User: The target is an AAA family ATPase, possibly just one domain of it, and the site mixes charged and greasy side chains across helices and loops. How can a nanobody cover the greasy parts without stranding charges away from water?

Target: MTTLHLMVGLPGAGKTTLARQLAAEQRALRLTPDEWMIPLFGAPDVNGRRDVLEGRMLALALEAVRLGIDVVLDFGCWSRDERSAVRSLTEAAGAVFRLVYLPVEPAAQRARIDRRREPALRIGDAELAQARALFEEPDRAETDGRAVDNPPAGSASWEEWAAARWPGLTQN

Starting nanobody: QVQLVESGGGLVQAGGSLRLSCAASGFTDSIEIMAWYRQAPGKEREWVAAIKVKSGIIKYADSVKGRFTISRDNAKNTVYLQMNSLKPEDTAVYYCYVFTSLSYWGQGTQVTVSA

Folding the sequences together gives this model.
């Protein structure tokens, strides 16, 4: 059964390393916005183009799974709504959705971030507190594939919600 | 080019209210997070409240939850902090914070809460 894997984790969790390993093991297409944004535009985001690119990459991911190709999607979807939307779109495409959550303990996270050589990539304690507060940690139901959430009020479907969240999703 | 312009600080008695605002301009990258931080004399900077702009998630530090409200004017790229039931412990310089792919900080606005 064709599978889309969504990678989820805070900075310092080791998400990129695991994504590369999983893609090799599953012979999956790995989609990471930074790897496209930087060669195309010179930076991780330029003039809001990252949201459009993420939408196009999600559309590509859904096409790939319809063709029987496994996908590793490395978007950093910190919210439960974002993850629920990707789950809904994947299942509607006839594929299995798998959330790959990498938790990291605060002390281990701090240590990994402190070892970064480039000062601009270092994150202070207050910024880490902000990140942990903004991150909606997946619960057991979500990680086990049992979670079924409705879209928030104001959206009739996850397709409608996702199109607003990722403007490039519906621009074929 | 990038500017963060804070306003609304001042002196207020305990139990009073203030509203801070921060107008963000000159950004060419998408704004991911808008937030408020504060730093009291002799203390380390601490996070107060944040909005993750695209998902709409809003979160508060425990010390201000229920008393402070962060909000955003989408049309103007302006973030607000409504501070109610102010305590002397809230006395600090309050900093506007914006994250794109980089972190940007305002110059800070003083809030002083007298006993």
């Amino acid at each position: 059964m064709t599978t889309l894997h969504l990678m989820v984790g805070l900075p310092g969790a080791g998400k990129t390393t695991l994504a590369r390993q999983l893609a090799a093991e599953q012979r999956a297409l790995r989609l990471t916005p930074d790897e496209w944004m930087i060669p195309l535009f010179g930076a991780p985001d330029v003039n809001g183009r990252r949201d459009v690119l993420e939408g196009r990459m999600l559309a590509l991911a859904l096409e790939a799974v319809r063709l029987g190709i496994d996908v590793v999607l490395d978007f950093g979807c910190w919210s439960r709504d974002e993850r629920s939307a990707v789950r809904s779109l994947t299942e509607a495409a006839g594929a299995v959705f798998r959330l790959v959550y990498l938790p990291v303990e605060p002390a281990a996270q701090r240590a990994r971030i402190d070892r970064r050589r480039e000062p601009a990539l270092r994150i202070g304690d207050a910024e880490l507190a902000q990140a942990r507060a903004l991150f909606e940690e997946p619960d057991r139901a979500e990680t086990d594939g049992r979670a079924v959430d409705n879209p928030p009020a104001g959206s009739a479907s996850w397709e409608e919600w996702a199109a607003a969240r990722w403007p490039g999703l519906t621009q074929n | 080019q990038v500017q963060l312009v804070e306003s609304g600080g001042g002196l207020v008695q305990a139990g009073g209210s203030l509203r801070l605002s921060c107008a963000a301009s000159g950004f060419t990258d998408s704004i991911e997070i808008m937030a408020w931080y504060r730093q009291a004399p002799g203390k380390e900077r601490e996070w107060v409240a944040a909005i993750k702009v695209k998902s709409g998630i809003i979160k508060y530090a425990d010390s201000v939850k229920g008393r402070f409200t962060i909000s955003r004017d989408n049309a103007k790229n302006t973030v607000y902090l409504q501070m109610n039931s102010l305590k002397p412990e809230d006395t600090a310089v309050y900093y506007c914070y914006v994250f794109t792919s980089l972190s940007y900080w305002g110059q800070g606005t003083q809030v002083t809460v007298s006993a």

Expert: It has to match both shape and chemistry, though the starting design has no reliable pose to judge by. All structures and binding effects here are computed, not measured. Numbering runs sequentially along each chain, without an antibody scheme. Each candidate is compared with the reference, the best design so far.

User: Say we engineer T28I and D29F into the binder's CDR1, where neither residue has known contacts. Predicted gain, loss, or no real change?

Expert: Loss. The candidate also lacks a dependable pose, so contacts can't explain why.

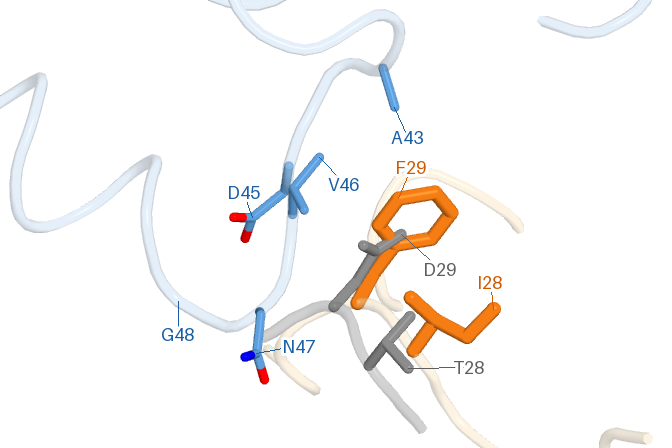
T28I and D29F near target D45 and N47, with old side chains gray, new ones orange and target residues blue. Each close-up shows one of several predicted models, with close polar atoms joined by dashes; a bond that most other predictions lack is treated as absent in the text.

User: Would K52R, at a CDR2 lysine with no known partners yet, make the binder better?

Expert: Probably not; it looks worse. Arginine keeps the charge in a bulkier group, but there is no trustworthy pose to interpret.

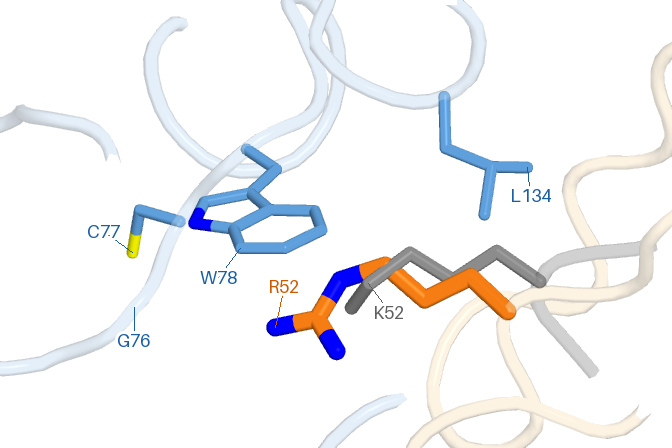
K52R near target W78 and L134.

User: Quick sanity check on K52L at that same lysine: predicted gain, loss, or wash?

Expert: Loss. Leucine removes the charge, and the placement stays uncertain. K52 remains.

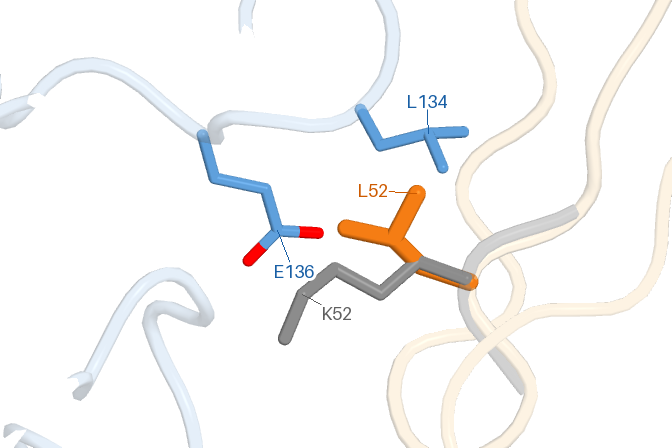
K52L near target L134 and E136.

User: Does E32D, at a CDR1 glutamate with no established contacts, reduce the predicted affinity?

Expert: No, it raises it, and this candidate becomes the reference. A pose emerges, though D32 has no consistent target contact. The shorter side chain may help indirectly, perhaps by shaping the loop.

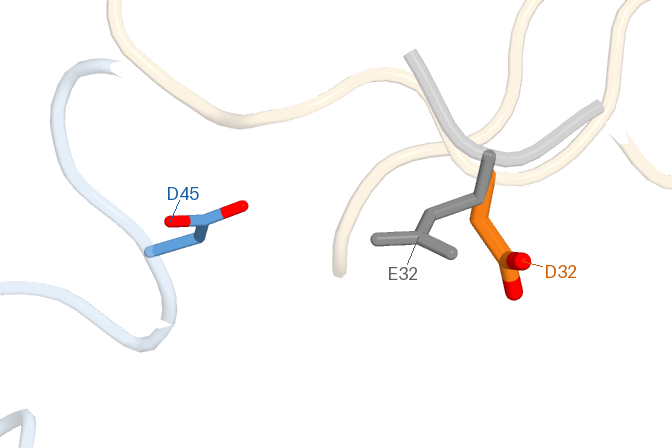
E32D near target D45.

User: Binder S30 in CDR1 now hydrogen-bonds to target D45, including through its own backbone, and to the backbone of target G48. Say we introduce S30K. What is the forecast?

Expert: A loss, with no reliable pose. Lysine might seem suited to a nearby aspartate, but it probably can't reproduce serine's short-range hydrogen bonds.

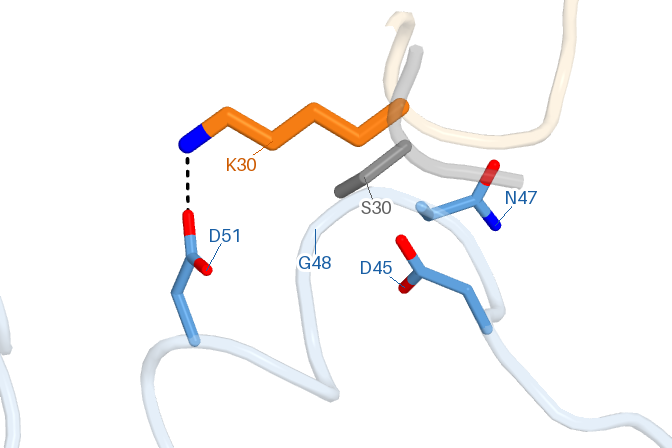
S30K near target D45 and G48.

User: Would S30L with K54G make the binder better? S30 has those same bonds, and K54 in CDR2 forms a salt bridge with target D51.

Expert: Probably, yes, and both mutations enter the reference. The pose shifts. L30 nestles against target D34, M37, P44 and R50, while the G54 backbone hydrogen-bonds to target R165. Binder I33 gains target W78 and A131, and binder I57 also reaches W78. Binder T28, D29 and Y97 lose their contacts with target N47, D45 and Q130, respectively.

Nonpolar packing seems to outweigh the lost polar bonds, but neither mutation can be credited alone.

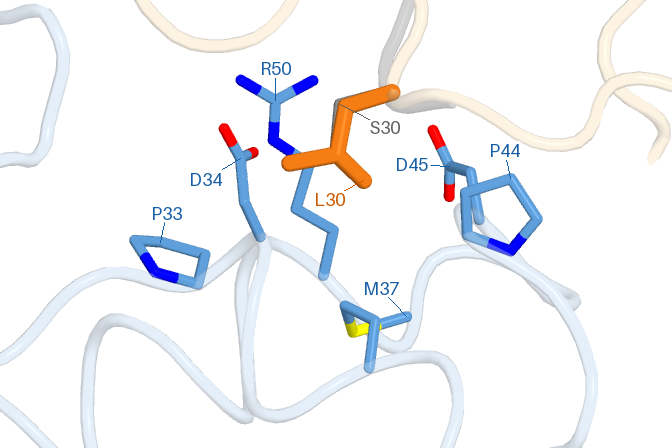
S30L near target D34, M37, P44 and R50.

User: Binder K52 now lies against target W78 and L134, and S103 in CDR3 shares a backbone hydrogen bond with target L121. Quick check on K52Y plus S103E: predicted gain, loss, or wash?

Expert: A large loss, and the pose becomes unreliable. A bulky ring may crowd position 52, or the new acid may be unwelcome at 103. The pair doesn't separate these explanations.

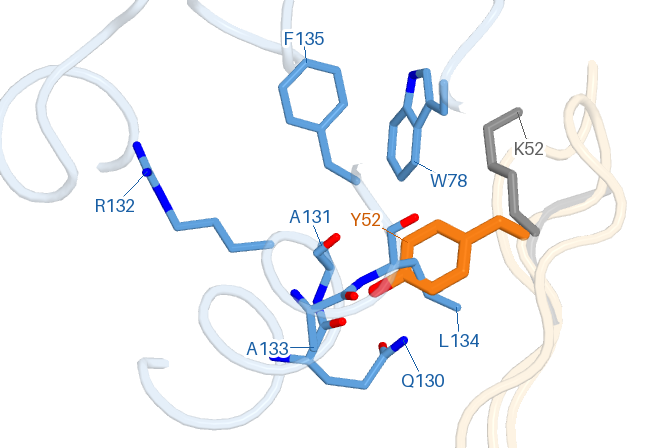
K52Y near target W78 and L134.

User: Does K52L alone reduce the predicted affinity in this reference, where the lysine touches target W78 and L134?

Expert: Yes, sharply, and no convincing pose remains. Greasy neighbors don't guarantee that leucine fits. Lysine's slender, flexible chain may lie along them while its charge reaches water. That would fit the setbacks with branched leucine and bulkier arginine and tyrosine, though the arginine result lacks a pose and tyrosine came paired.

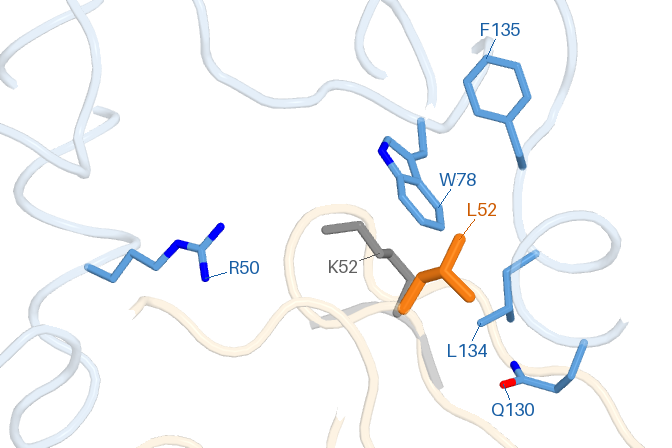
K52L near target W78 and L134.

User: Binder F99 in CDR3 rests on target P11 and I123. Say we make F99Y. Is a gain or a loss expected?

Expert: No real change, so F99 stays. Tyrosine keeps both contacts, suggesting that the ring matters and the hydroxyl adds little. Elsewhere, binder L102 trades target R117 for A120, and binder I33 loses target A131.

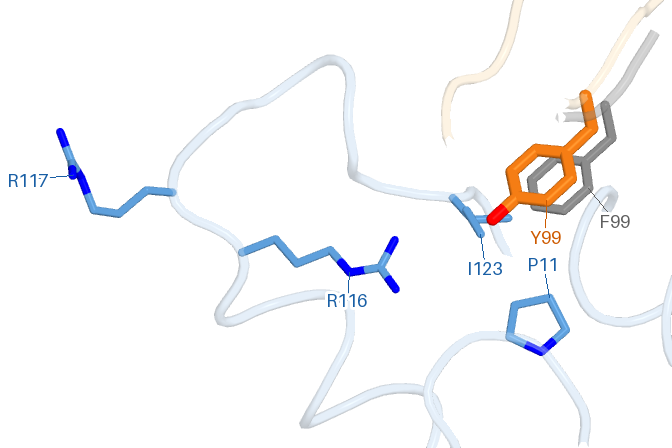
F99Y near target P11 and I123.

User: Would F27Y make the binder better? This CDR1 phenylalanine only grazes target P44.

Expert: Probably not; it looks worse. Y27 hydrogen-bonds to the backbone of target G42 and presses against G42, A43 and P44. But the pose shifts, and binder L30 loses target D34, P44 and R50. The new bond seems to come at the cost of more valuable packing.

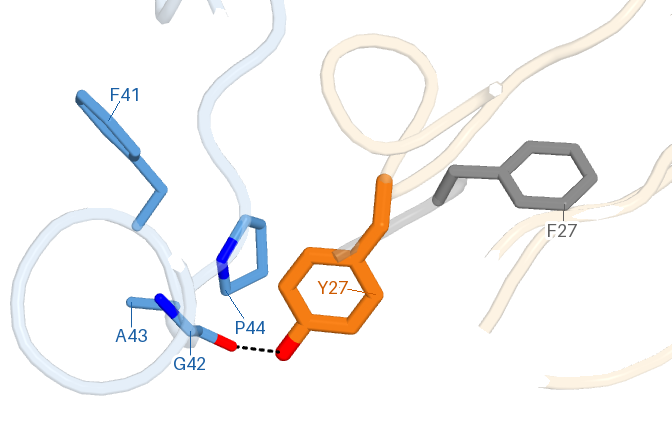
F27Y near target G42, A43 and P44.

User: Binder L102 in CDR3 sits against target R117 and L121. Sanity check on L102R: predicted gain, loss, or wash?

Expert: Gain, and R102 joins the reference. It contacts target A120 and L121, with no salt bridge. Its long carbon chain may preserve the packing while its charged tip stays hydrated, although the contacts don't fully explain the improvement.

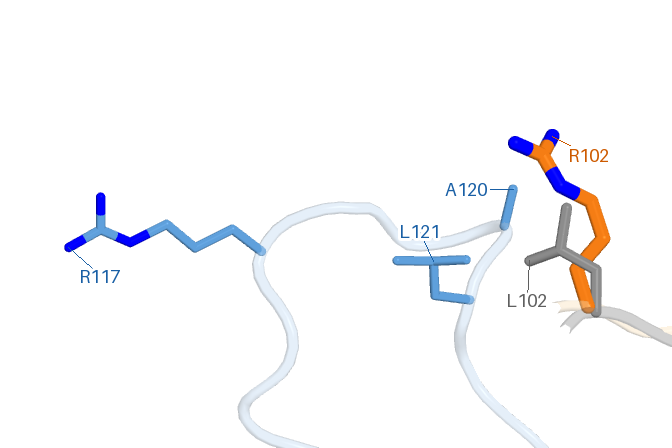
L102R near target R117, A120 and L121.

User: Binder S103 now just brushes target A120 and E127. Does S103M reduce the predicted affinity?

Expert: Yes, greatly, and the pose is no longer dependable. Light contact needn't mean spare room. Both methionine and the earlier, paired glutamate are larger than serine, so space may be tight here.

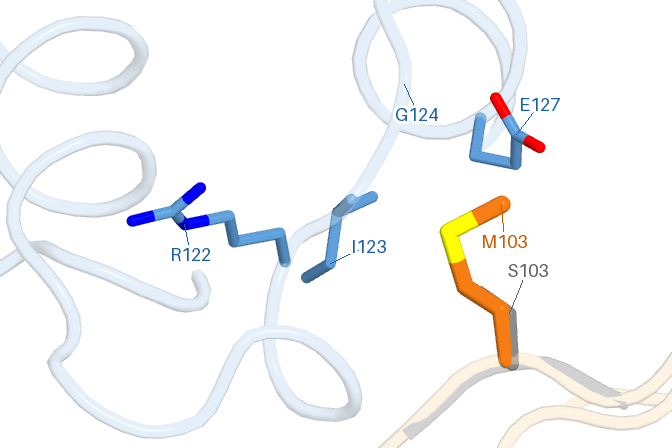
S103M near target I123 and E127.

User: Binder K59, on the CDR2 side, lies across target A133 and L134. Say we put in K59M. How is binding predicted to respond?

Expert: With a large loss and no settled pose. Methionine has a similar shape but no charge, which suggests that the amino group matters. The lysine has no salt bridge to the target, so the exact reason is unclear.

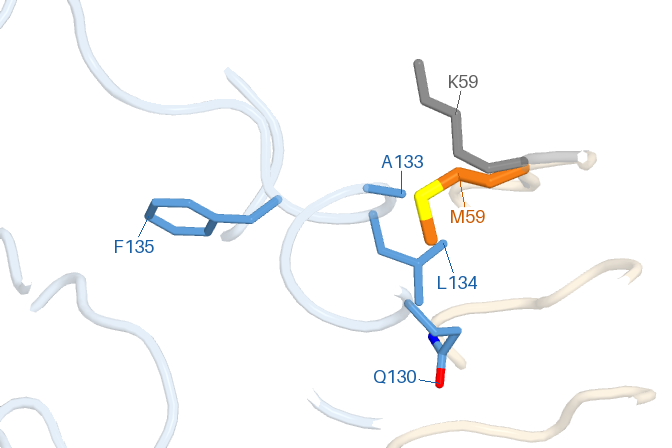
K59M near target A133 and L134.

User: Would F27L make the binder better, given the ring's glancing contact with target P44?

Expert: Probably not; it looks unchanged, and F27 stays. Leucine skims P44 too. Binder R102 gains a salt bridge to target E118, without evident benefit. Position 27 seems not to need a ring, and leucine lacks the hydroxyl that may have drawn the tyrosine candidate out of place.

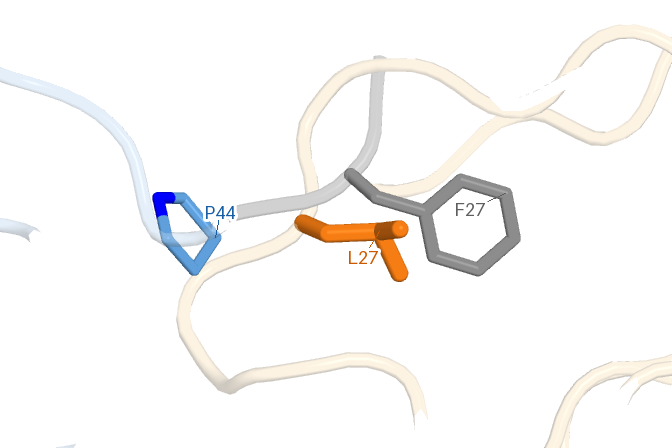
F27L near target P44.

User: Binder T28 in CDR1 lightly touches target I38 and P44. Quick check on T28L: predicted gain, loss, or wash?

Expert: Wash, so T28 is kept. Leucine makes the same faint contacts, probably too peripheral for extra hydrophobicity to pay off.

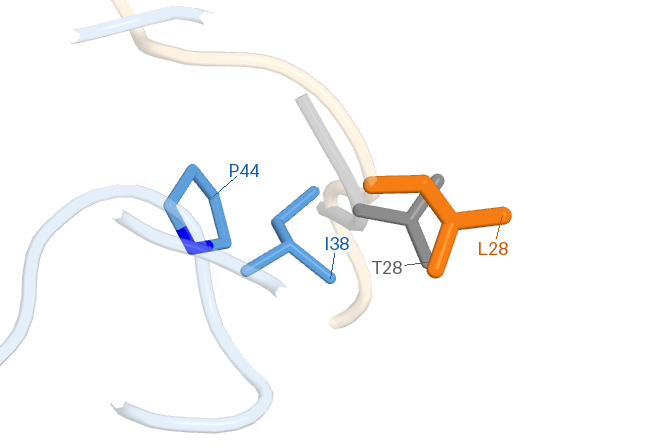
T28L near target I38 and P44.

User: Which design comes out best overall?

Expert: The one carrying S30L, E32D, K54G and L102R. It is predicted to be far better than the start, with moderate confidence in its interface.

Final nanobody: QVQLVESGGGLVQAGGSLRLSCAASGFTDLIDIMAWYRQAPGKEREWVAAIKVGSGIIKYADSVKGRFTISRDNAKNTVYLQMNSLKPEDTAVYYCYVFTSRSYWGQGTQVTVSA

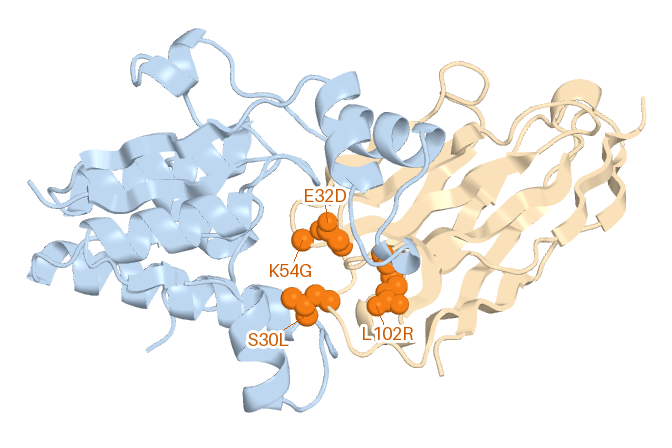
The whole final complex, with the target pale blue, the binder pale orange and side chains that differ from the start as orange spheres.

User: So what does this target want from a binder?

Expert: The predictions favor covering target W78 and L134 with nonpolar carbon, supplied by binder I33, I57 and the stem of K52. Binder A50 and K59 also cover L134. Framework residues Y37, W47 and W105, with Y97 of CDR3, meet the target helix from A126 to A133, where Y37 hydrogen-bonds to Q130.

Around that center, they favor leucine at binder position 30 against target M37 and P44, together with glycine at 54, whose backbone bonds to target R165. Binder S55 adds a hydrogen bond to target E82. Aspartate is preferred to glutamate at binder position 32, either aromatic ring tried at 99 suits target I123, and arginine at 102 suits target A120 and L121.

The predictions argue against replacing the binder's lysines at 52 and 59 with greasy residues, enlarging S103, or adding a hydrogen bond at 27 that disturbs L30. Leucine at the rim positions 27 and 28 is expected to bring nothing.